Client: The target is a pentapeptide repeat-containing protein from Burkholderia pseudomallei: MSTLSGNFFVLKNVDSDKILWQGIAASATAAIEAAVATGADLNGIDMCGFDLTGLSCGCAKMAGAEYKGATLRNANLAGSDFTGATFAGADLRGANFGGCVMKGANLSGAMVDEGTSFKGTEW

The starting antibody Fv, with its heavy and light chains each numbered sequentially, is: VH: QVQLVQSGAEVKKPGSSVKVSCKASGYTNKDDLAHWVRQAPGQGLEWIGVIEVKKVLAAYNQKFKGRATITADKSTSTAYMELSSLRSEDTAVYYCARLFDTPEDTSDWFDVWGQGTLVTVSS VL: QIQLTQSPSSLSASVGDRVTITCSASSSHRWMYWYQQKPGKAPKAWIYKKKKLHSGVPSRFSGSGSGTDYTLTISSLQPEDFATYYCQQLGQEQETFGGGTKVEIK

Here is the predicted structure of the unmutated complex.
Amino acid sequence: MSTLSGNFFVLKNVDSDKILWQGIAASATAAIEAAVATGADLNGIDMCGFDLTGLSCGCAKMAGAEYKGATLRNANLAGSDFTGATFAGADLRGANFGGCVMKGANLSGAMVDEGTSFKGTEW
Amino acid sequence: QVQLVQSGAEVKKPGSSVKVSCKASGYTNKDDLAHWVRQAPGQGLEWIGVIEVKKVLAAYNQKFKGRATITADKSTSTAYMELSSLRSEDTAVYYCARLFDTPEDTSDWFDVWGQGTLVTVSS
Amino acid sequence: QIQLTQSPSSLSASVGDRVTITCSASSSHRWMYWYQQKPGKAPKAWIYKKKKLHSGVPSRFSGSGSGTDYTLTISSLQPEDFATYYCQQLGQEQETFGGGTKVEIK
């Protein structure tokens, strides 16, 4: 009788340490996609240092989110709210930020390339 | 209101296996995560793993991968933890614990604990 | 993998003493949780979010700290406070407990 196995994730607000989502998922991207699918307010989510390559979640509520040092290669984040979020030192190559709100977002030291899209982004 | 009742104490020989049960009674199921923690005599608390009962999906402390198996029977609201290849160092009290719908900031808190199951491993 | 170091591992004190227990984390930006455990019993939730007292916890208990260093303080030790106290930090992938501090009668 095998129980399926995954990893335990606790996704928290960076300042308050309030749990925004917890559960078992195959990967960090799967955990975040599950959290976004709830429609929950993920403002201030702490994603620092995470490997989120290929993350596919648009229209996320992530104002103030922390992605310092995270990898977001080829991620699709279109239509999301990243007001005041930080991507300092993050790898954003190939990422789609089309139609995002990015007022006050910090992109210092972030890696971008020709595949990174900010089409229609609100600054 | 919610009680976790564990199976009775066990005496085991090295190399054998033990299966500890934890039955939930009373009002439950806001939080579908059942955790397992052990405590060797005179020692601190050690997290073994967790199961998401509805999905029958478990995650483990790396230390116990390959030896611990966490399962559940949702029809009886019972979680199980089996530990194989027992050694004298596995002598401990084994606790189940569930996170509960408590004050908003404590949802990640081990608020309800079983009474503990003493497992003694001796030749 | 967050490591928690509690100190002291044990202490002896008299009723009425002020007792301070420390818990140090290997990395910052985590809330600290505290449990009280008496012999033969499961742990009880005691202090959460570093300083909030759980229901029924006497006001002589307080929690404080920031960054990597946290404390639990008992302002005037009472006979019912002789127990072992554990800190806990919720990791992103695993739960971590401190090694415990046993508070004994002098």
């Amino acid at each position: 009788m095998s129980t399926l196995s995954g990893n335990f994730f606790v996704l928290k607000n960076v300042d308050s340490d309030k749990i925004l989502w917890q559960g078992i998922a195959a990967s960090a991207t799967a955990a975040i996609e599950a959290a976004v699918a709830t429609g929950a307010d993920l403002n201030g989510i702490d994603m620092c240092g995470f490997d989120l390559t290929g993350l596919s979640c648009g229209c996320a509520k992530m104002a103030g989110a922390e992605y310092k040092g995270a990898t977001l290669r080829n991620a699709n984040l279109a239509g999301s709210d990243f007001t005041g979020a930080t991507f300092a030192g993050a790898d954003l190559r190939g990422a789609n930020f089309g139609g995002c709100v990015m007022k006050g977002a910090n992109l210092s030291g972030a890696m971008v390339d020709e595949g990174t899209s900010f089409k229609g982004t609100e600054w | 209101q919610v009680q976790l009742v564990q199976s009775g104490a066990e005496v085991k020989k090295p190399g054998s296996s033990v299966k500890v049960s934890c039955k939930a009674s009373g009002y439950t199921n806001k939080d579908d995560l059942a955790h397992w923690v052990r405590q060797a005599p005179g020692q601190g608390l050690e997290w073994i793993g967790v199961i998401e009962v509805k999905k029958v999906l478990a995650a483990y402390n790396q230390k116990f991968k390959g030896r611990a198996t966490i399962t559940a029977d949702k029809s009886t609201s019972t979680a199980y933890m089996e530990l194989s290849s027992l050694r004298s160092e596995d002598t401990a009290v084994y606790y189940c614990a569930r996170l509960f719908d408590t004050p908003e900031d404590t949802s990640d808190w081990f608020d309800v604990w079983g009474q503990g199951t003493l497992v003694t491993v001796s030749s | 993998q967050i490591q928690l170091t509690q100190s002291p591992s044990s202490l002896s004190a008299s009723v009425g003493d002020r007792v301070t227990i420390t818990c140090s984390a290997s990395s910052s930006h985590r809330w600290m949780y505290w449990y009280q455990q008496k012999p033969g019993k499961a742990p009880k939730a005691w202090i959460y979010k570093k300083k909030k007292l759980h229901s029924g916890v006497p006001s002589r208990f307080s929690g404080s700290g920031s960054g990597t260093d946290y404390t639990l303080t008992i302002s005037s030790l009472q006979p019912e406070d002789f127990a072992t106290y554990y800190c806990q930090q919720l990791g992103q992938e695993q739960e971590t407990f401190g090694g415990g501090t046993k508070v004994e009668i002098k």

Consultant: Every structure and binding outcome here comes from prediction, and none has been measured.

Client: With that design as the template, should heavy E104D with light E93T be considered a gain-of-binding mutant?

Consultant: No, the predicted effect is neutral. Heavy E104, in CDR-H3, only grazes target K18, and the shorter aspartate makes no lasting contact. In CDR-L3, light T93 rests against target F9, which the glutamate just brushed. Elsewhere, packing on target F8 increases, while heavy I70 loses a backbone hydrogen bond to target T3. The template stays.

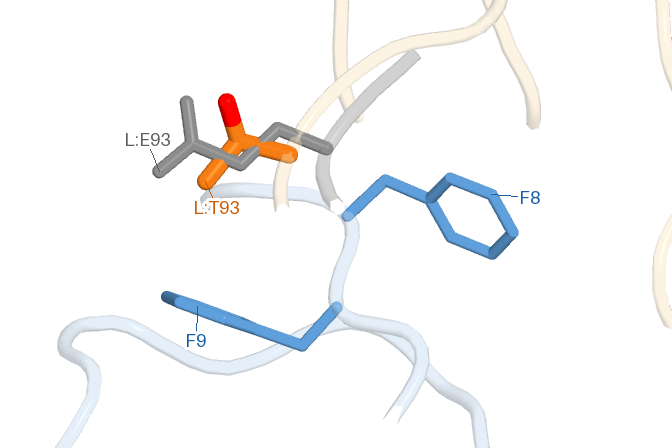
Light E93T near target F8 and F9, with the old side chain in gray, the new one in orange and target residues in blue. Throughout, dashed lines are the polar contacts of just the one model drawn; the description keeps to bonds found in a majority of the models.

Client: Assume light E95L is introduced. Is binding predicted to drop?

Consultant: No, it's predicted to rise. The CDR-L3 glutamate hardly reaches target F8, whereas leucine packs against it, probably because a nonpolar side chain suits that ring better than a charged one. Heavy W47 also meets F8, and light R30 gains packing on target V14 and a salt bridge with target E66. This mutant becomes the template.

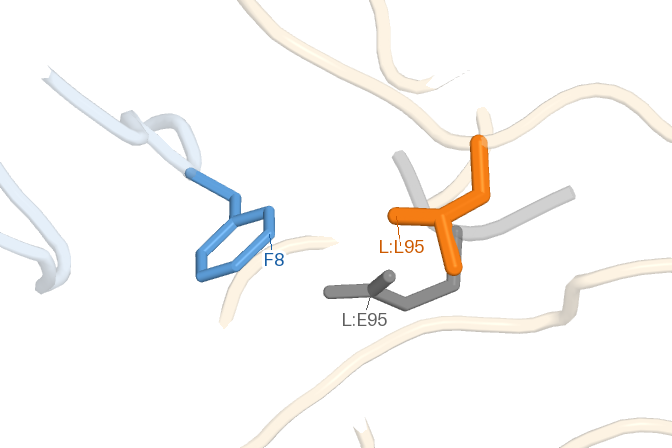
Light E95L beside target F8.

Client: Is it true that heavy L57T/W109L would leave binding unaffected?

Consultant: Yes, it's predicted to be essentially unaffected. In CDR-H2, threonine keeps the leucine's contacts with target L4 and I24 but lets go of S5. In CDR-H3, replacing the tryptophan removes its packing on target I19. Heavy W47 and E52 lose packing too, so the contacts don't explain why binding holds. Neither mutation is kept.

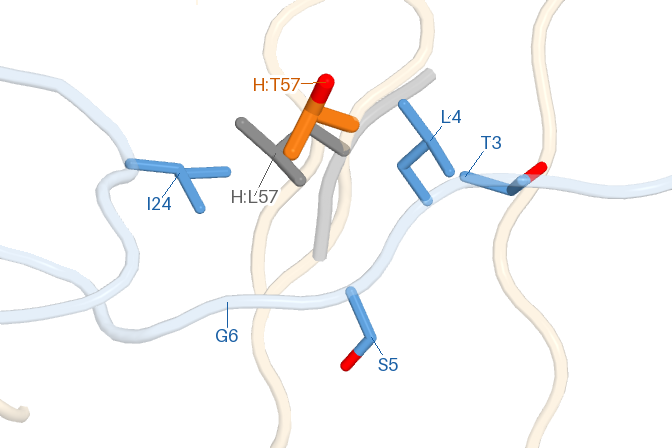
Heavy L57T with target T3, L4, S5, G6 and I24.

Client: Compared with the template, does light L90W have improved binding?

Consultant: No, predicted binding declines. This CDR-L3 leucine lies against target V10 and K12, and tryptophan retains only V10. The large, rigid ring may fit poorly against that strand. Leucine stays.

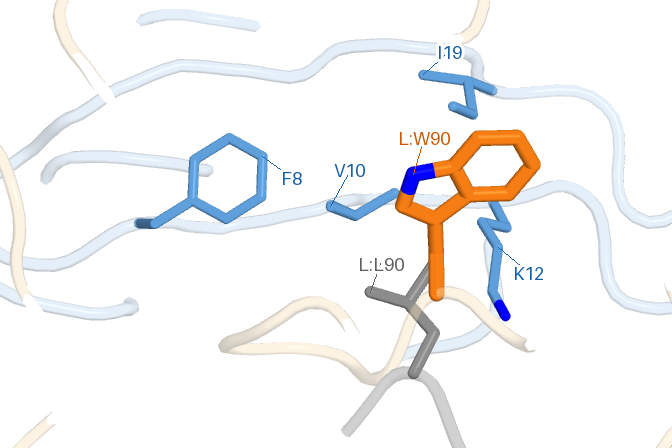
Light L90W among target F8, V10, K12 and I19.

Client: Can heavy F100S out-bind the template?

Consultant: No, it's predicted to fall short. Heavy F100, in CDR-H3, hydrogen-bonds to target Q22 through its backbone, while serine holds no stable contact. Since serine has the same backbone atoms, the ring may help by positioning the loop. The template keeps phenylalanine.

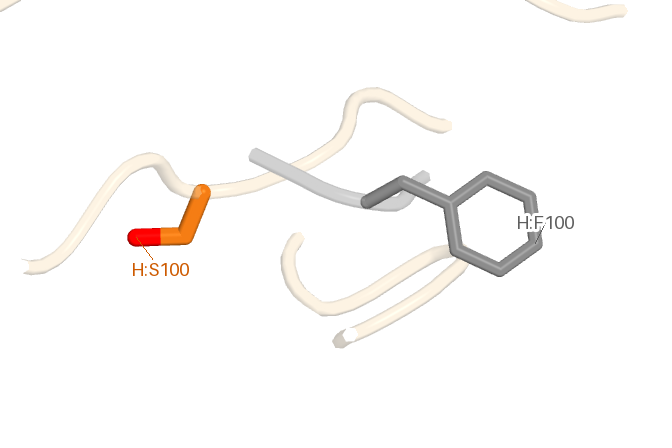
Heavy F100S, with the old binder overlaid on the new pose and no target residue near enough to draw.

Client: Heavy S107D with light Q92R: good idea or bad idea for binding?

Consultant: Good idea, predicted affinity rises. Light Q92, in CDR-L3, simply leans on target F50. Arginine keeps that contact and adds a salt bridge with target D46, hydrogen bonds to the backbone of target D46 and C48, and a backbone-to-backbone bond with target V10. Its long reach and positive tip seem well suited to this loop, although light R30 loses its bridge to target E66.

Heavy position 107, in CDR-H3, has no lasting contact either way. That points toward the arginine, but this pair can't separate the two. Both enter the template.

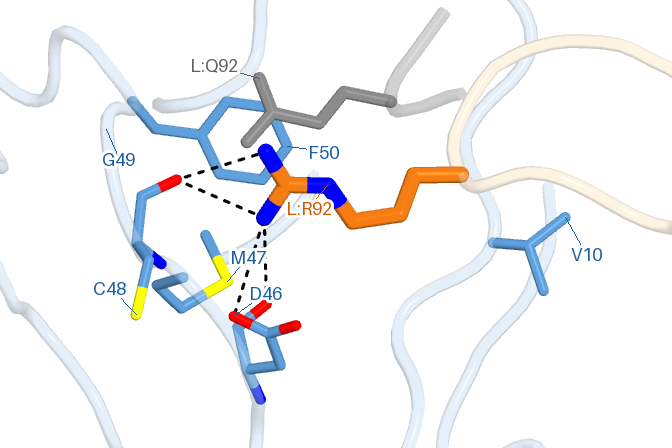
Light Q92R with target V10 and the loop from D46 to F50.

Client: Should light R92S count as a gain-of-binding mutation?

Consultant: No, it's predicted to lose binding. Serine preserves the backbone bond with target V10 but gives up target D46, C48 and F50. As the only mutation, it isolates the value of the arginine side chain, which stays.

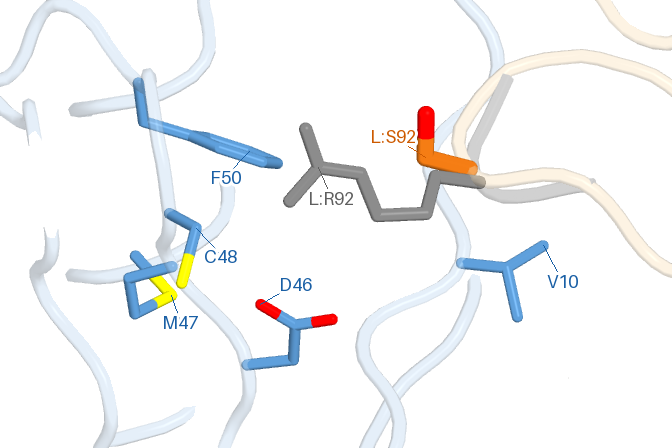
Light R92S with target V10, D46, C48 and F50.

Client: Suppose heavy F100I/E104D and light R30K/R92Y go in together. Is binding expected to drop?

Consultant: Yes, it's expected to drop. Light Y92 keeps target V10 and F50 and hydrogen-bonds to target D46, but lacks the salt bridge and the bonds to that loop's backbone. Heavy I100 loses the bond to target Q22, and heavy D104 a faint touch on target K18. Light K30, in CDR-L1, only skims the target, as the arginine did. Light 92 and heavy 100 are plausible causes, though neither is isolated. All four are dropped.

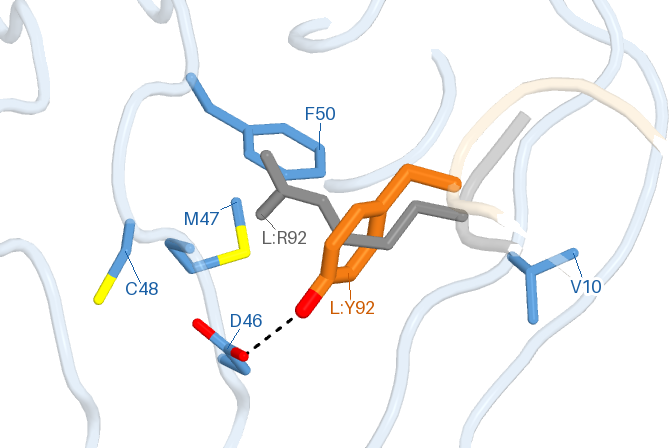
Light R92Y with target V10, D46, C48 and F50.

Client: Would heavy A58V with light L95I leave binding unaffected?

Consultant: Yes, modelled binding is about the same. Heavy position 58, in CDR-H2, pairs its backbone with those of target L4 and G6, which valine does too. Valine picks up packing on target S5 as heavy L57 loses it. Light I95 covers target F8 as leucine does, consistent with either nonpolar side chain serving. The template is unchanged.

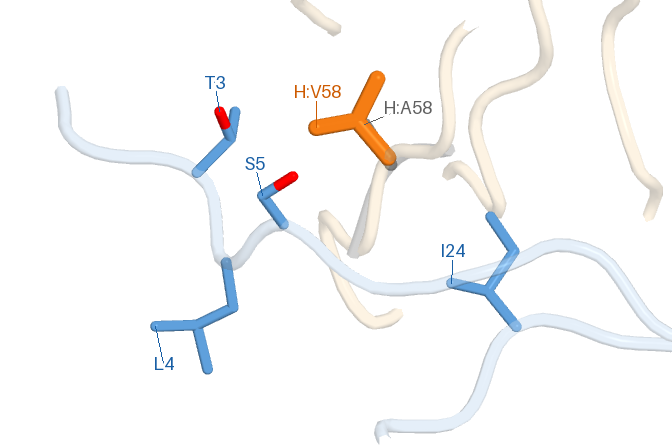
Heavy A58V with target T3, L4, S5 and I24.

Client: Against the template, does heavy A34L/E52S/T102E with light H29N improve binding?

Consultant: Yes, predicted binding improves. Heavy E52, in CDR-H2, packed against target I24 and hydrogen-bonded to its backbone, while serine scarcely reaches it. Heavy 34 in CDR-H1, heavy 102 in CDR-H3 and light 29 in CDR-L1 have no persistent contact before or after.

The gains appear elsewhere: heavy D31 settles against target Q22, and heavy D73 against target M1. The Fv may sit a little differently, but no single mutation can take the credit. All four join the template.

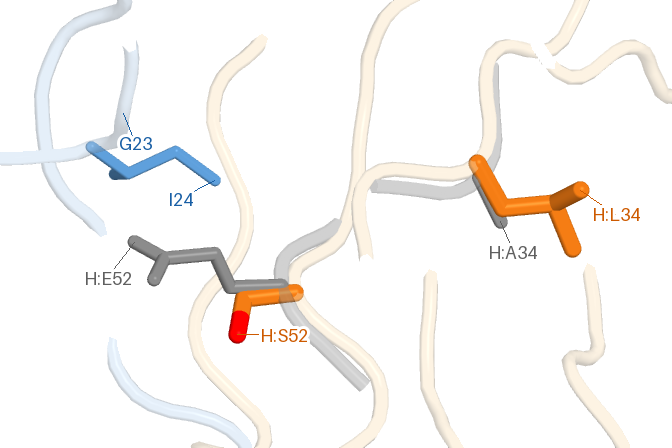
Heavy E52S and A34L with target G23 and I24.

Client: Can heavy V56E with light R30K out-bind this template?

Consultant: No, the prediction is a tie. In CDR-H2, heavy E56 keeps the backbone pairing with target L4 but loses valine's packing on target T3. Light K30 still rests on target V14, trading a hydrogen bond to its backbone for a salt bridge with target D15. Heavy F100's bond to target Q22, missing in the current template, returns. Gains and losses may cancel, and neither mutation is kept.

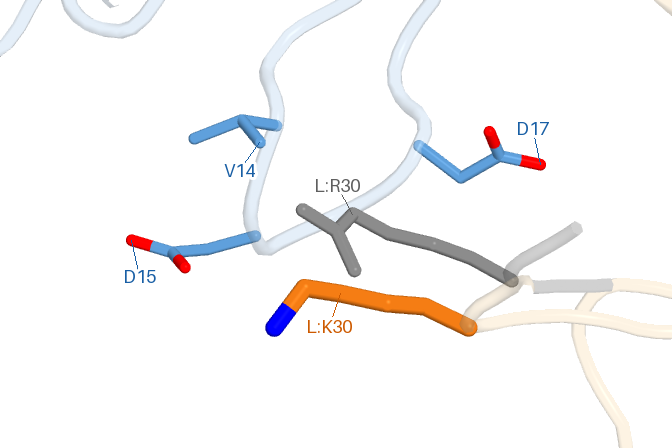
Light R30K with target V14, D15 and D17.

Client: Heavy D31G with light R92S: good or bad for binding?

Consultant: Bad; computed binding drops. In CDR-H1, glycine removes the aspartate's hydrogen bond and packing with target Q22. Light S92 again holds only the backbone bond with target V10. Contacts around light W31 and K49 shift, and heavy D73 leaves target M1. Light R92S is unfavorable alone, so the glycine's own cost is unknown. The template stands.

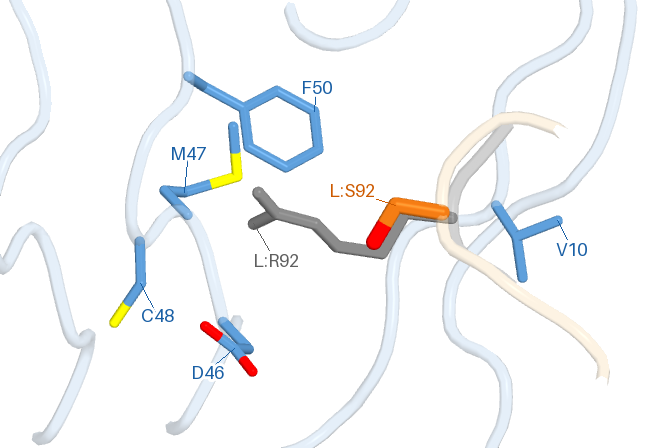
Light R92S beside target V10 and loop residues D46, M47, C48 and F50.

Client: Is heavy L57T with light R92S a gain-of-binding mutant?

Consultant: No, it loses binding in the prediction. Heavy T57 again gives up target S5. Light S92 keeps both target V10 and F50 here, and light R30 forms a salt bridge with target D46. Apparently those don't replace the arginine's combined hold on D46 and the loop backbone, though the threonine may share the blame. Neither is carried forward.

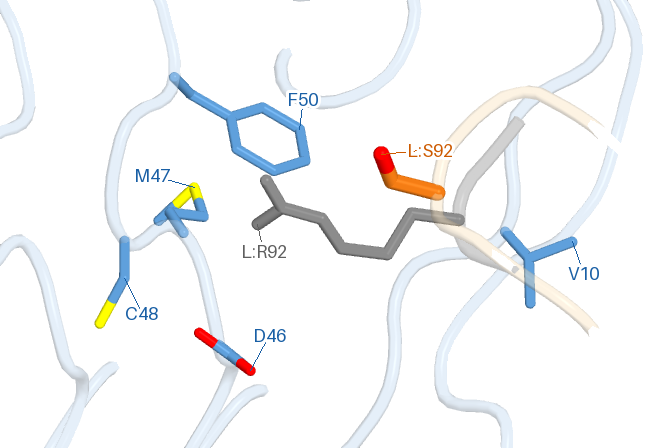
Light R92S shown against target V10, D46, C48 and F50.

Client: Assume light E93T is introduced alone. Is binding predicted to drop?

Consultant: No, it's predicted to stay level. Both glutamate and threonine lie against target F9, so the charge seems dispensable. Packing appears between heavy E102 and target I19, light K49 and target D17, and light L95 and target F8, without a clear benefit. Glutamate stays.

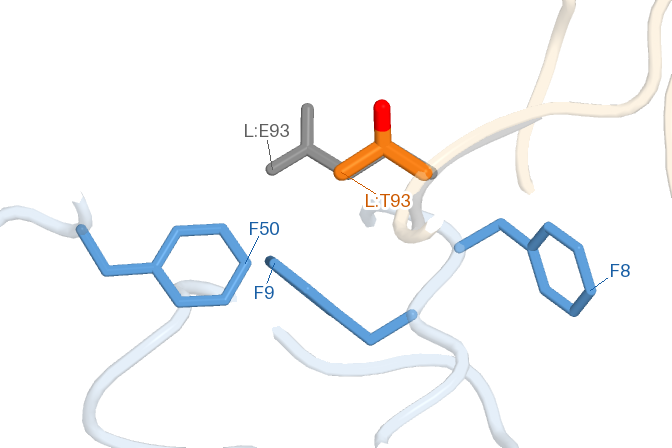
Light E93T with target F8, F9 and F50.

Client: Which design is best overall?

Consultant: The template carrying heavy A34L/E52S/T102E/S107D and light H29N/Q92R/E95L. It's predicted to bind far better than the start, with a confidently modelled interface: VH: QVQLVQSGAEVKKPGSSVKVSCKASGYTNKDDLLHWVRQAPGQGLEWIGVISVKKVLAAYNQKFKGRATITADKSTSTAYMELSSLRSEDTAVYYCARLFDEPEDTDDWFDVWGQGTLVTVSS VL: QIQLTQSPSSLSASVGDRVTITCSASSSNRWMYWYQQKPGKAPKAWIYKKKKLHSGVPSRFSGSGSGTDYTLTISSLQPEDFATYYCQQLGREQLTFGGGTKVEIK

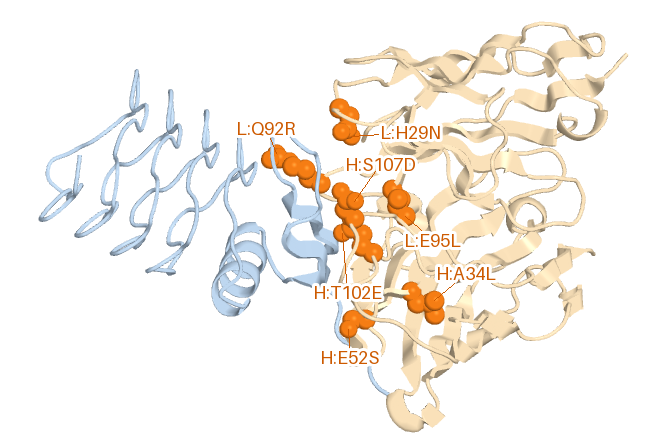
The whole final complex, with the target in pale blue, the binder in pale orange and side chains that differ from the start as orange spheres.

Client: What does this target want from a binder?

Consultant: The predictions most clearly favor arginine at light 92, reaching target D46, C48 and F50. They also favor nonpolar packing around target F8 and I24, supplied by heavy W47, V50, L57 and A59. Leucine is preferred to glutamate at light 95, although its F8 contact isn't steady in every model.

Heavy 56 and 58 pair with the backbone near the target's N-terminus and tolerate the side chains tried. Heavy D31 and L33 cover target Q22, while light R30 and W31 hold the target loop from V14 to D17.

The predictions favor keeping leucine at light 90 and phenylalanine at heavy 100. They argue against bulky tryptophan at light 90, against serine at heavy 100 or light 92 and, less certainly, against isoleucine at heavy 100 or tyrosine at light 92.